Side-chain replacements in a minibinder for a Rhodobacterales acyl dehydratase

A tryptophan marked the binding site on this acyl dehydratase from Rhodobacterales, offering both a large ring to pack against and a stretch of strand backbone to pair with. Beside it lay a largely nonpolar helical surface. All structures described here were computed rather than measured, as was every verdict on whether a change strengthened, weakened or maintained binding.

The target sequence, possibly one domain of the protein: MESSKDHWYETLSPGTVLSLPDIDCSKARIARHSELFDAYHSVNTSTDNRFGRAIAHGPHPVAQAMASVGNLLPNSLVAMSQLGPWRFLCPAFVGDRLTADATVIGRGAASRGSGTVVLEVRIIDPDGRVSQIGEAHLLVRQRPKPQETA

The starting minibinder, 73 residues long: MLTVEEVRERIREAARRAAEELRRTGEPLNLNFEFDVETEDGPERLILKFTLPPSFSEAEILLLFGAALEFLR

Predicted structure:
């Protein structure tokens, strides 16, 4: 049941799009990040800037998106071999709800039961602009064989 | 070859140095790290590549690297 919803190496062909949960940059969420990481900077609380809005921590959407990717691969993910290149194109703001997706843009040959899958991750602001874009290279297990075929 | 904990230690130092460089220059910073890491499936290469905006703090850089390290367990 749950394993049939896992994304295995074979199903992650180039062009496959993985829908990710929205990323919550609420004031409370960003304040919690500041507390957890002792990362207090006025840019995250002050509106006195050229945007007129407090800016969310840049790494918050990356961390949330990658956790969400991992949740789609609960039994198939071996490791991430590369994070990046990652670009921060425009700020995300406190209070924003960002959308995210991951698209398979490449896949290496499988060897010893797994292969590399390359994702392009996009983080999109409420205005439809790409706020961040980056790559994640994952080592993903091939689908387990039925017991009698081994 | 590095353990996951050794990679974490390397990353703490790298984040400190990156934050100092960002403060010093005020310019975006390109980071490229490559590690050989012991994993369940044998040796693997971990590559981290970022172009950091000058506003990133040491804590934010650690958070960014921490997102990558969650996949090494």
């Amino acid at each position: 049941m749950e394993s049939s919803k896992d994304h295995w190496y074979e199903t992650l062909s180039p062009g496959t799009v993985l829908s990710l949960p929205d990323i919550d940059c609420s004031k409370a969420r960003i304040a919690r990040h500041s507390e957890l990481f002792d990362a207090y900077h006025s840019v995250n609380t002050s509106t006195d800037n050229r945007f007129g809005r407090a800016i969310a921590h840049g790494p918050h959407p990356v961390a949330q998106a990658m956790a969400s990717v991992g949740n789609l691969l609960p039994n198939s993910l071996v490791a991430m071999s590369q994070l990046g290149p990652w670009r921060f194109l425009c700020p995300a703001f406190v209070g924003d709800r960002l959308t995210a997706d991951a698209t398979v843009i490449g896949r290496g040959a499988a060897s010893r039961g797994s292969g590399t899958v390359v994702l392009e991750v996009r983080i999109i602001d409420p205005d439809g602009r790409v706020s961040q874009i980056g790559e994640a290279h994952l080592l993903v297990r091939q689908r387990p064989k039925p017991q009698e075929t081994a | 070859m590095l353990t996951v904990e050794e990679v974490r230690e390397r990353i703490r130092e790298a984040a400190r140095r990156a934050a100092e460089e960002l403060r010093r220059t005020g310019e975006p910073l390109n980071l490229n790290f490559e590690f050989d890491v012991e994993t369940e499936d044998g040796p693997e290469r971990l590559i981290l590549k970022f172009t950091l905006p000058p506003s990133f703090s040491e804590a934010e850089i650690l958070l960014l690297f921490g997102a990558a390290l969650e996949f090494l367990r």

In the starting model, the binder's second strand paired with the target's backbone, I47, K49 and T51 hydrogen bonding along target S81, L83 and W86. Binder F50 rested on target L83 and W86, and P53 and F56 in the following loop met target F88. The binder's second helix laid A59, L63, L64, A67 and F71 across the adjoining surface. Each candidate was compared with the template, meaning the best design up to that point.

The first candidate, F56R/F71Y, came out behind in the prediction. Binder F56 had covered target F88, and F71 had leaned on target M66 and M80. The variant could not be placed reliably, so its contacts were unknown. A charge or a hydroxyl may have been unwelcome at these nonpolar spots, but neither replacement was tried alone.

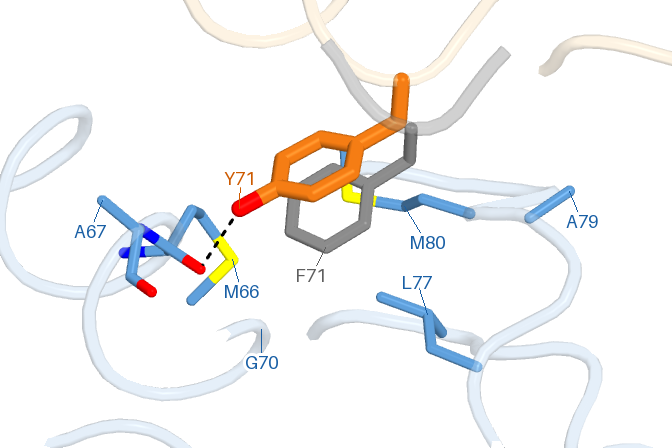
F71Y is shown with the old side chain in gray, the new one in orange, and target residues including M66 and M80 in blue. In every panel, a dashed line is a polar contact in that particular model; the discussion ignores those that don't recur across predictions.

A67S, in the second helix, left the prediction about level, and the template stayed. Serine sat against target A63 just as alanine had, so the small added hydroxyl apparently neither found a partner nor got in the way.

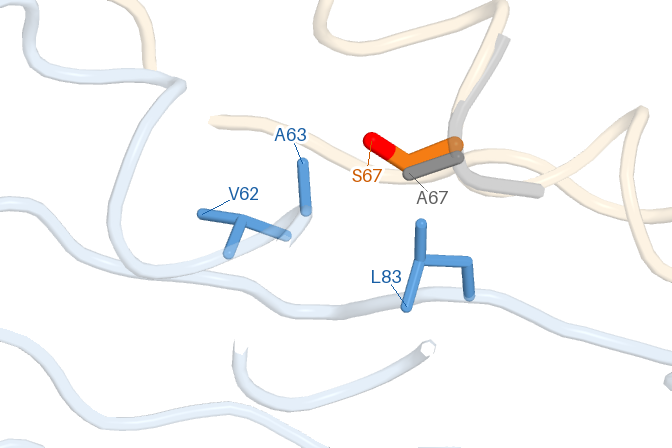
A67S is shown beside target V62, A63 and L83.

The calculation favored F56S/A67Q, which became the template. Binder Q67 reached beyond target A63 to M66 and L83, whereas S56 gave up target F88 and only grazed P59. Nearby, binder S55 met target H41, and S57 hydrogen bonded to the backbone of target F37, although binder L63, L64 and F71 each lost some packing. Glutamine's longer reach was a plausible source of the gain, but so was the resettled loop.

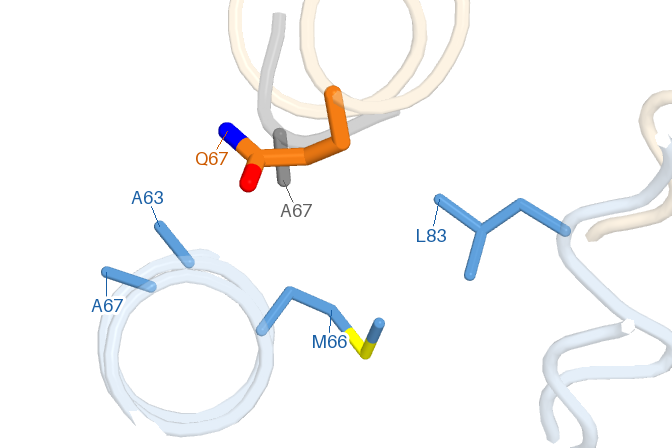
A67Q is shown among target A63, M66, A67 and L83.

R45K/L63P fell far behind in the prediction. Binder R45, on the second strand, had merely brushed target S81, while L63 had packed against target F37 and A63. No dependable complex emerged. Proline was the likelier culprit, since it lacks the amide hydrogen needed within a helix, and exchanging arginine for lysine is conservative.

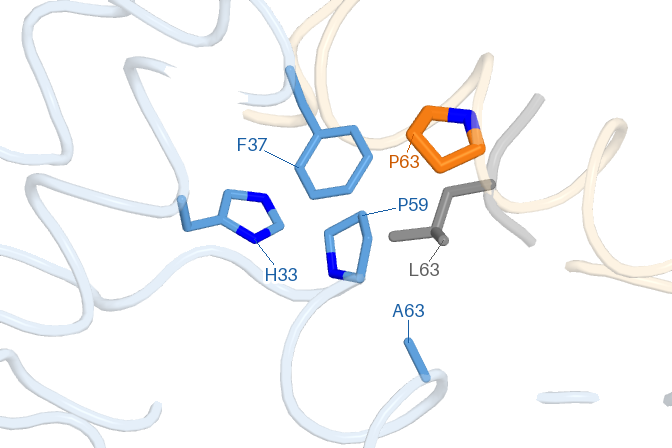
L63P, laid onto the earlier design's pose, is shown near target H33, F37, P59 and A63.

F50W/S57K was strongly disfavored by the calculation. In the template, binder F50 fitted against target L83 and W86, and S57 lay on target A39 while bonding to the F37 backbone. Both replacements added bulk, and lysine also removed the serine hydroxyl. Crowding at either place could explain the result, though the variant's placement was too uncertain to tell.

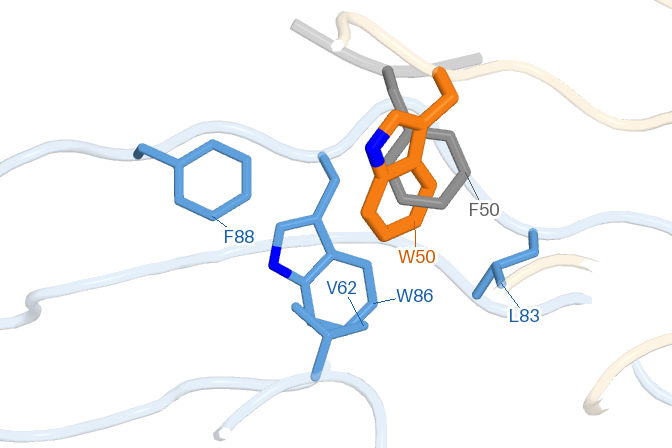
F50W is shown with target V62, L83, W86 and F88.

With R45I/E60D, the design came out far behind and had no convincing predicted position on the target. Binder R45 had offered little contact, but E60, in the second helix, had hydrogen bonded to target H33 and packed against A39 and P59. Aspartate keeps the charge but is a methylene shorter, perhaps too short to reach the histidine.

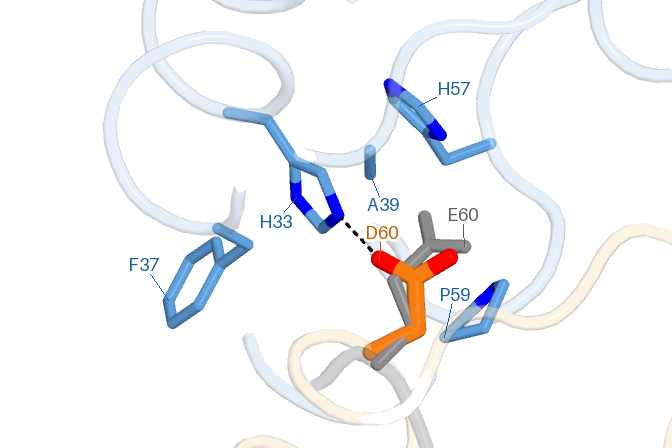
E60D is shown near target H33, A39 and P59.

The calculation also heavily disfavored E60M/Q67L, for which it gave no trustworthy arrangement. Methionine lacked the carboxylate with which binder E60 had engaged target H33, and leucine put a branched side chain where Q67 had stretched across target A63, M66 and L83. Either could have done the damage, but added hydrophobicity was evidently not enough here.

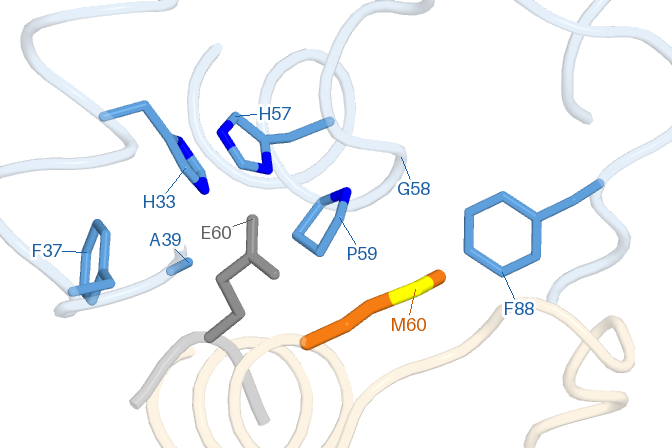
E60M is shown with target H33, F37, H57 and P59.

L48R/F50Y, both on the pairing strand, trailed the template by a wide predicted margin. Binder L48 had only skimmed target L83, while F50 had covered L83 and W86. New contacts could not be assigned with confidence. A charge and a hydroxyl would both be costly to shield from water against such a surface, which may account for the loss.

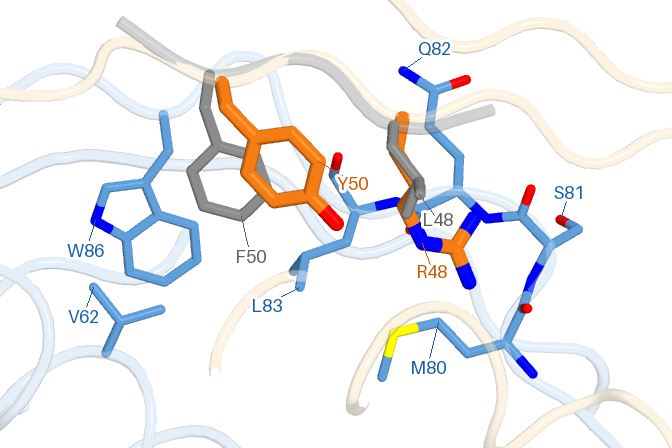
F50Y and L48R, laid onto the earlier design's pose, are shown near target M80, L83 and W86.

E70R came out ahead in the prediction and was carried forward. Glutamate at this position in the second helix had made no consistent contact, whereas arginine hydrogen bonded to the backbone of target M66. As a lone replacement it could take the credit, probably because a long hydrogen bond donor can engage a backbone carbonyl that a carboxylate cannot.

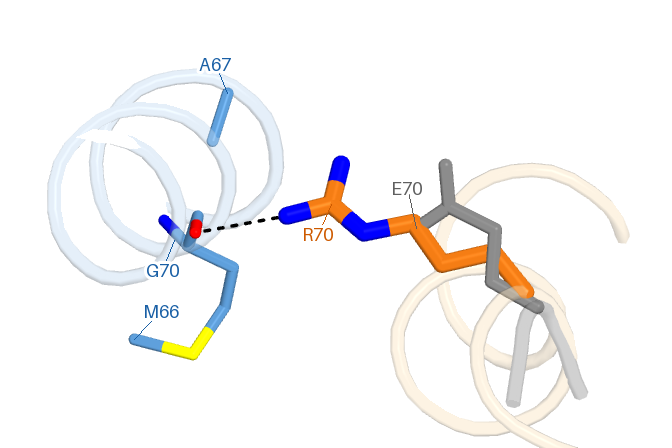
E70R is shown beside target M66, A67 and G70.

N30D/E44I was favored by the calculation and became the next template. Binder position 30, on the first strand, had no lasting target contact in either form. On the second strand, I44 settled against target S81, where glutamate had found no partner. Binder L46 also gained S81 and D41 met target V78, while Q67 slipped off target L83. Extended packing at this end of the strand seemed the likely benefit, though an indirect effect of D30 remained possible.

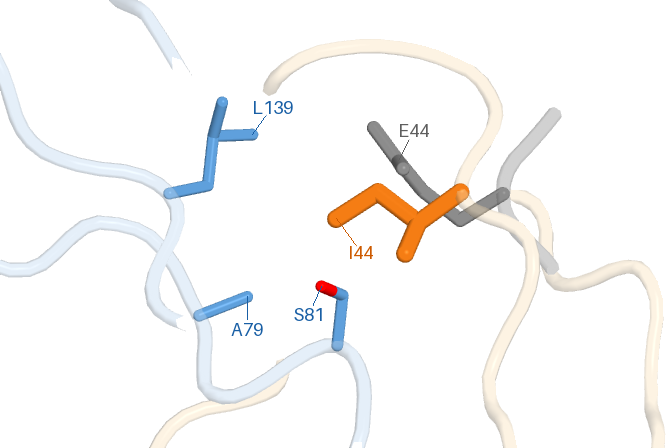
E44I is shown with target A79, S81 and L139.

The prediction put L63K behind the template. Lysine still lay against target F37 and A63, as leucine had, so the contacts alone did not explain the drop. Presumably its methylenes supplied some packing while its charged tip was poorly accommodated in a nonpolar patch.

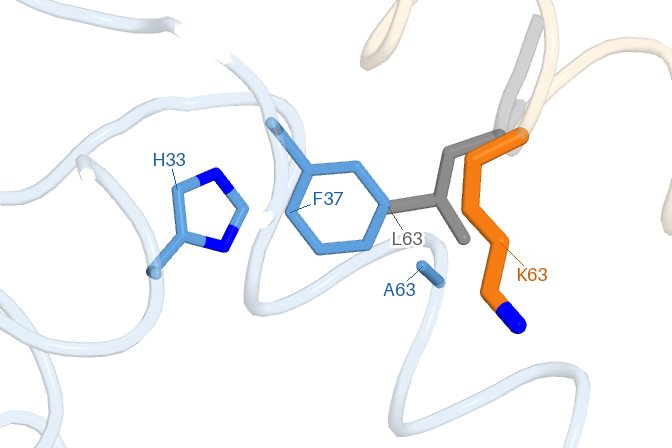
L63K is shown against target H33, F37 and A63.

F71L/L72F, at the end of the second helix, came out far behind in the calculation. Binder F71 had spanned target G70, L77 and M80, whereas leucine reached only L77 and A79. Position 72 scarcely touched target A79 with either side chain, so the relocated ring offered no evident compensation. Binder A68 lost target M80 too. Uncovering that methionine may have outweighed both Q67's return to target L83 and the easing of a like-charge approach between binder R73 and target R141.

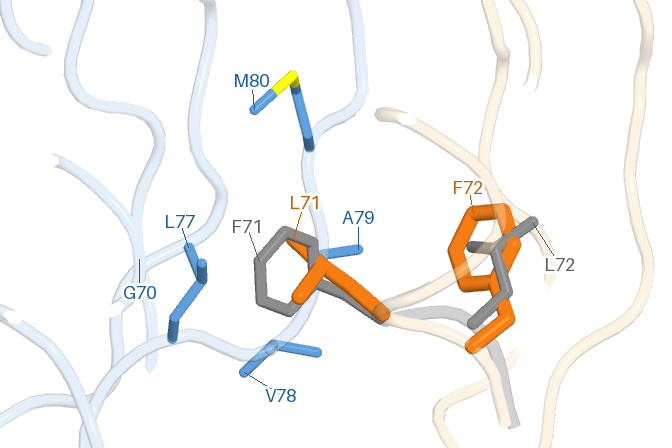
F71L and L72F are shown near target G70, L77, A79 and M80.

K49F/T51Y was disfavored by the calculation. Binder F49 kept lysine's backbone bond to target L83 and its packing on G84 and P85, while Y51 only glanced off target W86, R87 and F88. Binder A68 again lost target M80. Strand pairing runs through the backbone, and the larger rings seemed to add little to it.

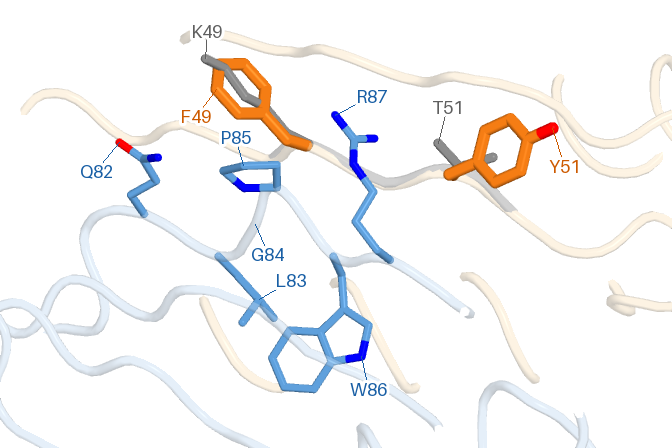
K49F and T51Y are shown along target Q82 through R87.

P53E/S56F moved ahead in the prediction, and both loop replacements entered the template. Binder E53 had less contact with target F88 than proline had, but the restored F56 covered target G58, P59 and F88. Binder Q67 regained target L83, and R70 came to rest on target A67. A ring suits that nonpolar patch, which suggested, without proving it, that the earlier F56S/A67Q gain had owed more to glutamine than to serine.

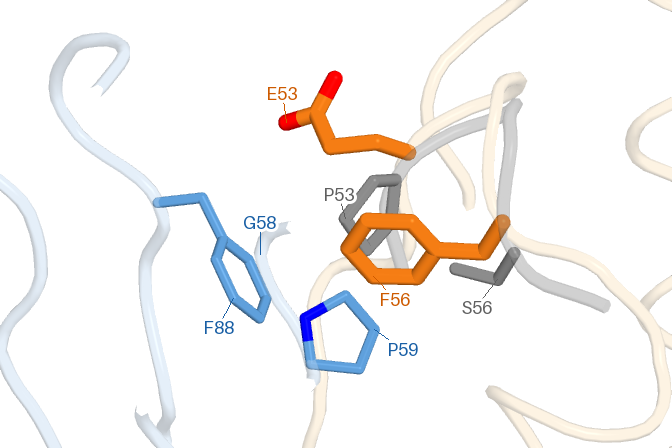
S56F and P53E are shown with target G58, P59 and F88.

The calculation disfavored E53R/Q67M. Binder R53 packed more fully on target F88, and M67 added target V62 to glutamine's contacts, while R70 lost its packing on target A67. More contact did not bring better predicted binding, and the cause of the decline was unclear.

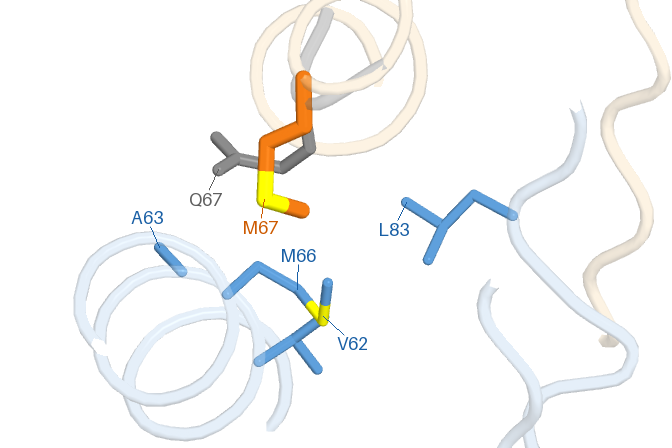
Q67M is shown among target V62, A63, M66 and L83.

S55E/Q67F likewise came out behind in the prediction. In the loop, binder E55 kept target H41 and added V43. Binder F67 held target A63 and M66 but traded L83 for A67, and its neighbors A68 and R70 lost their packing on target M80 and A67, respectively. The rigid ring may have nudged the helix, although the new loop charge could also have mattered.

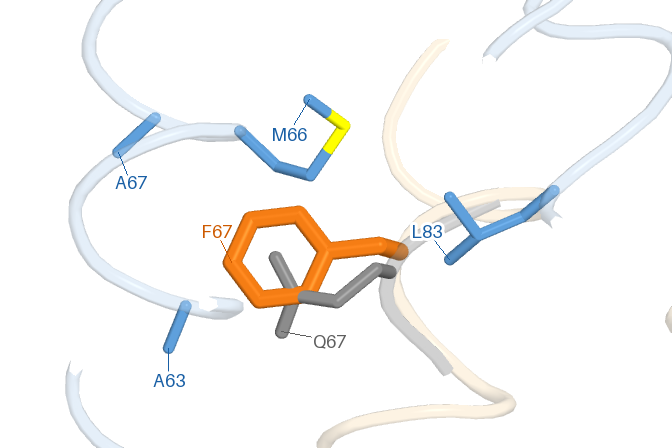
Q67F is shown beside target A63, M66, A67 and L83.

R45T/S55Q roughly tied with the template in the calculation and was not kept. Binder T45 brushed target S81 as arginine had, and Q55 extended from target H41 to V43 without evident benefit. Both positions appeared tolerant, which strengthened the suspicion that L63P and E60D had driven the earlier losses involving position 45.

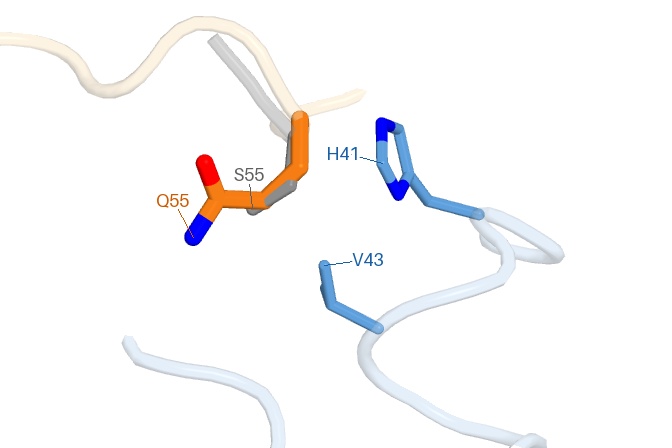
S55Q is shown next to target H41 and V43.

T51E/G66E made no appreciable difference to the prediction, so the template stood. Binder E51 formed a backbone hydrogen bond with target W86, which T51 by then touched only lightly. Helix position 66 stayed out of steady contact, and binder A68 lost target M80. The gain and loss may have cancelled, or both may have been minor.

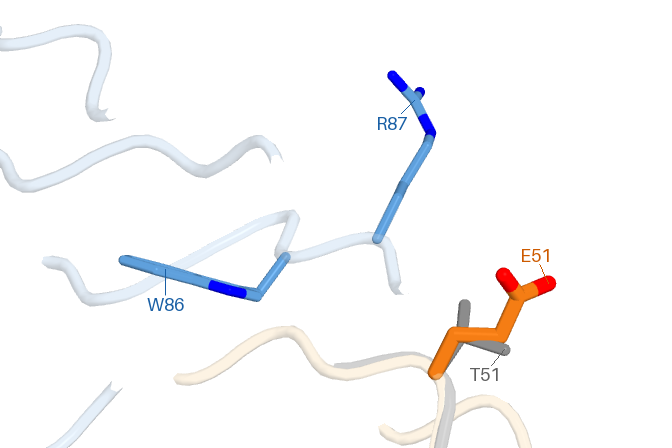
T51E is shown alongside target W86 and R87.

S57T/E60H landed far behind in the prediction. Binder T57 stayed on target A39 but lost the bond to the F37 backbone. Binder H60 hydrogen bonded to target H57 instead of H33 and no longer packed on F37, while L63 picked up target P59. The new contacts apparently could not substitute for the original polar ones, though the two replacements' shares could not be separated.

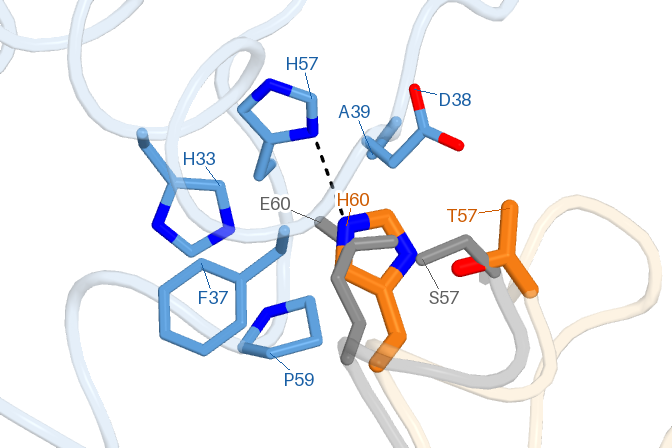
E60H and S57T are shown with target H33, F37, A39 and H57.

The best design overall was the template left by P53E/S56F, which came out far ahead of the start in the prediction and had a confidently modelled interface. It differed from the start by N30D/E44I/P53E/A67Q/E70R, position 56 having returned to phenylalanine.

Its sequence: MLTVEEVRERIREAARRAAEELRRTGEPLDLNFEFDVETEDGPIRLILKFTLEPSFSEAEILLLFGQALRFLR

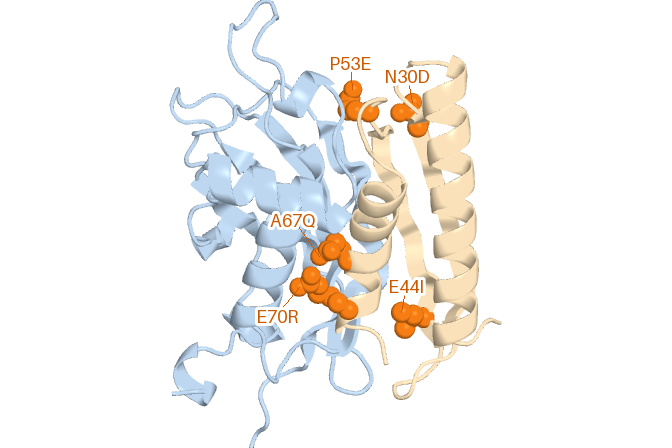
The whole final complex is shown with the target in pale blue, the binder in pale orange, and side chains that differ from the start as orange spheres.

Taken together, the predictions favored a binder strand paired through positions 47 and 49 with target S81, L83 and W86, supported by well-fitted nonpolar side chains. These were binder F50 on target L83 and W86, F56 on target G58, P59 and F88, L63 on target F37 and A63, and F71 on target G70, L77 and M80. They also favored polar groups of suitable reach: a small serine at 57 for the target's F37 backbone, glutamate at 60 for target H33, and arginine at 70 near target M66 and A67. Flexible glutamine at 67 and isoleucine at 44 belonged to favored pairs, though I44's contact was not among those in the final interface, and only E70R was isolated as a gain.

The calculations argued against lysine at binder position 63 and, less certainly because the replacements came in pairs, against proline there, larger rings at 50, leucine at 71, aromatics at 49 and 51, larger hydrophobic residues at 67, and disturbing S57 or E60. Positions 45, 55 and 66 looked more forgiving. Across the site, predicted binding seemed to depend more on a side chain's shape and hydrogen bonding than on how much of the target it touched.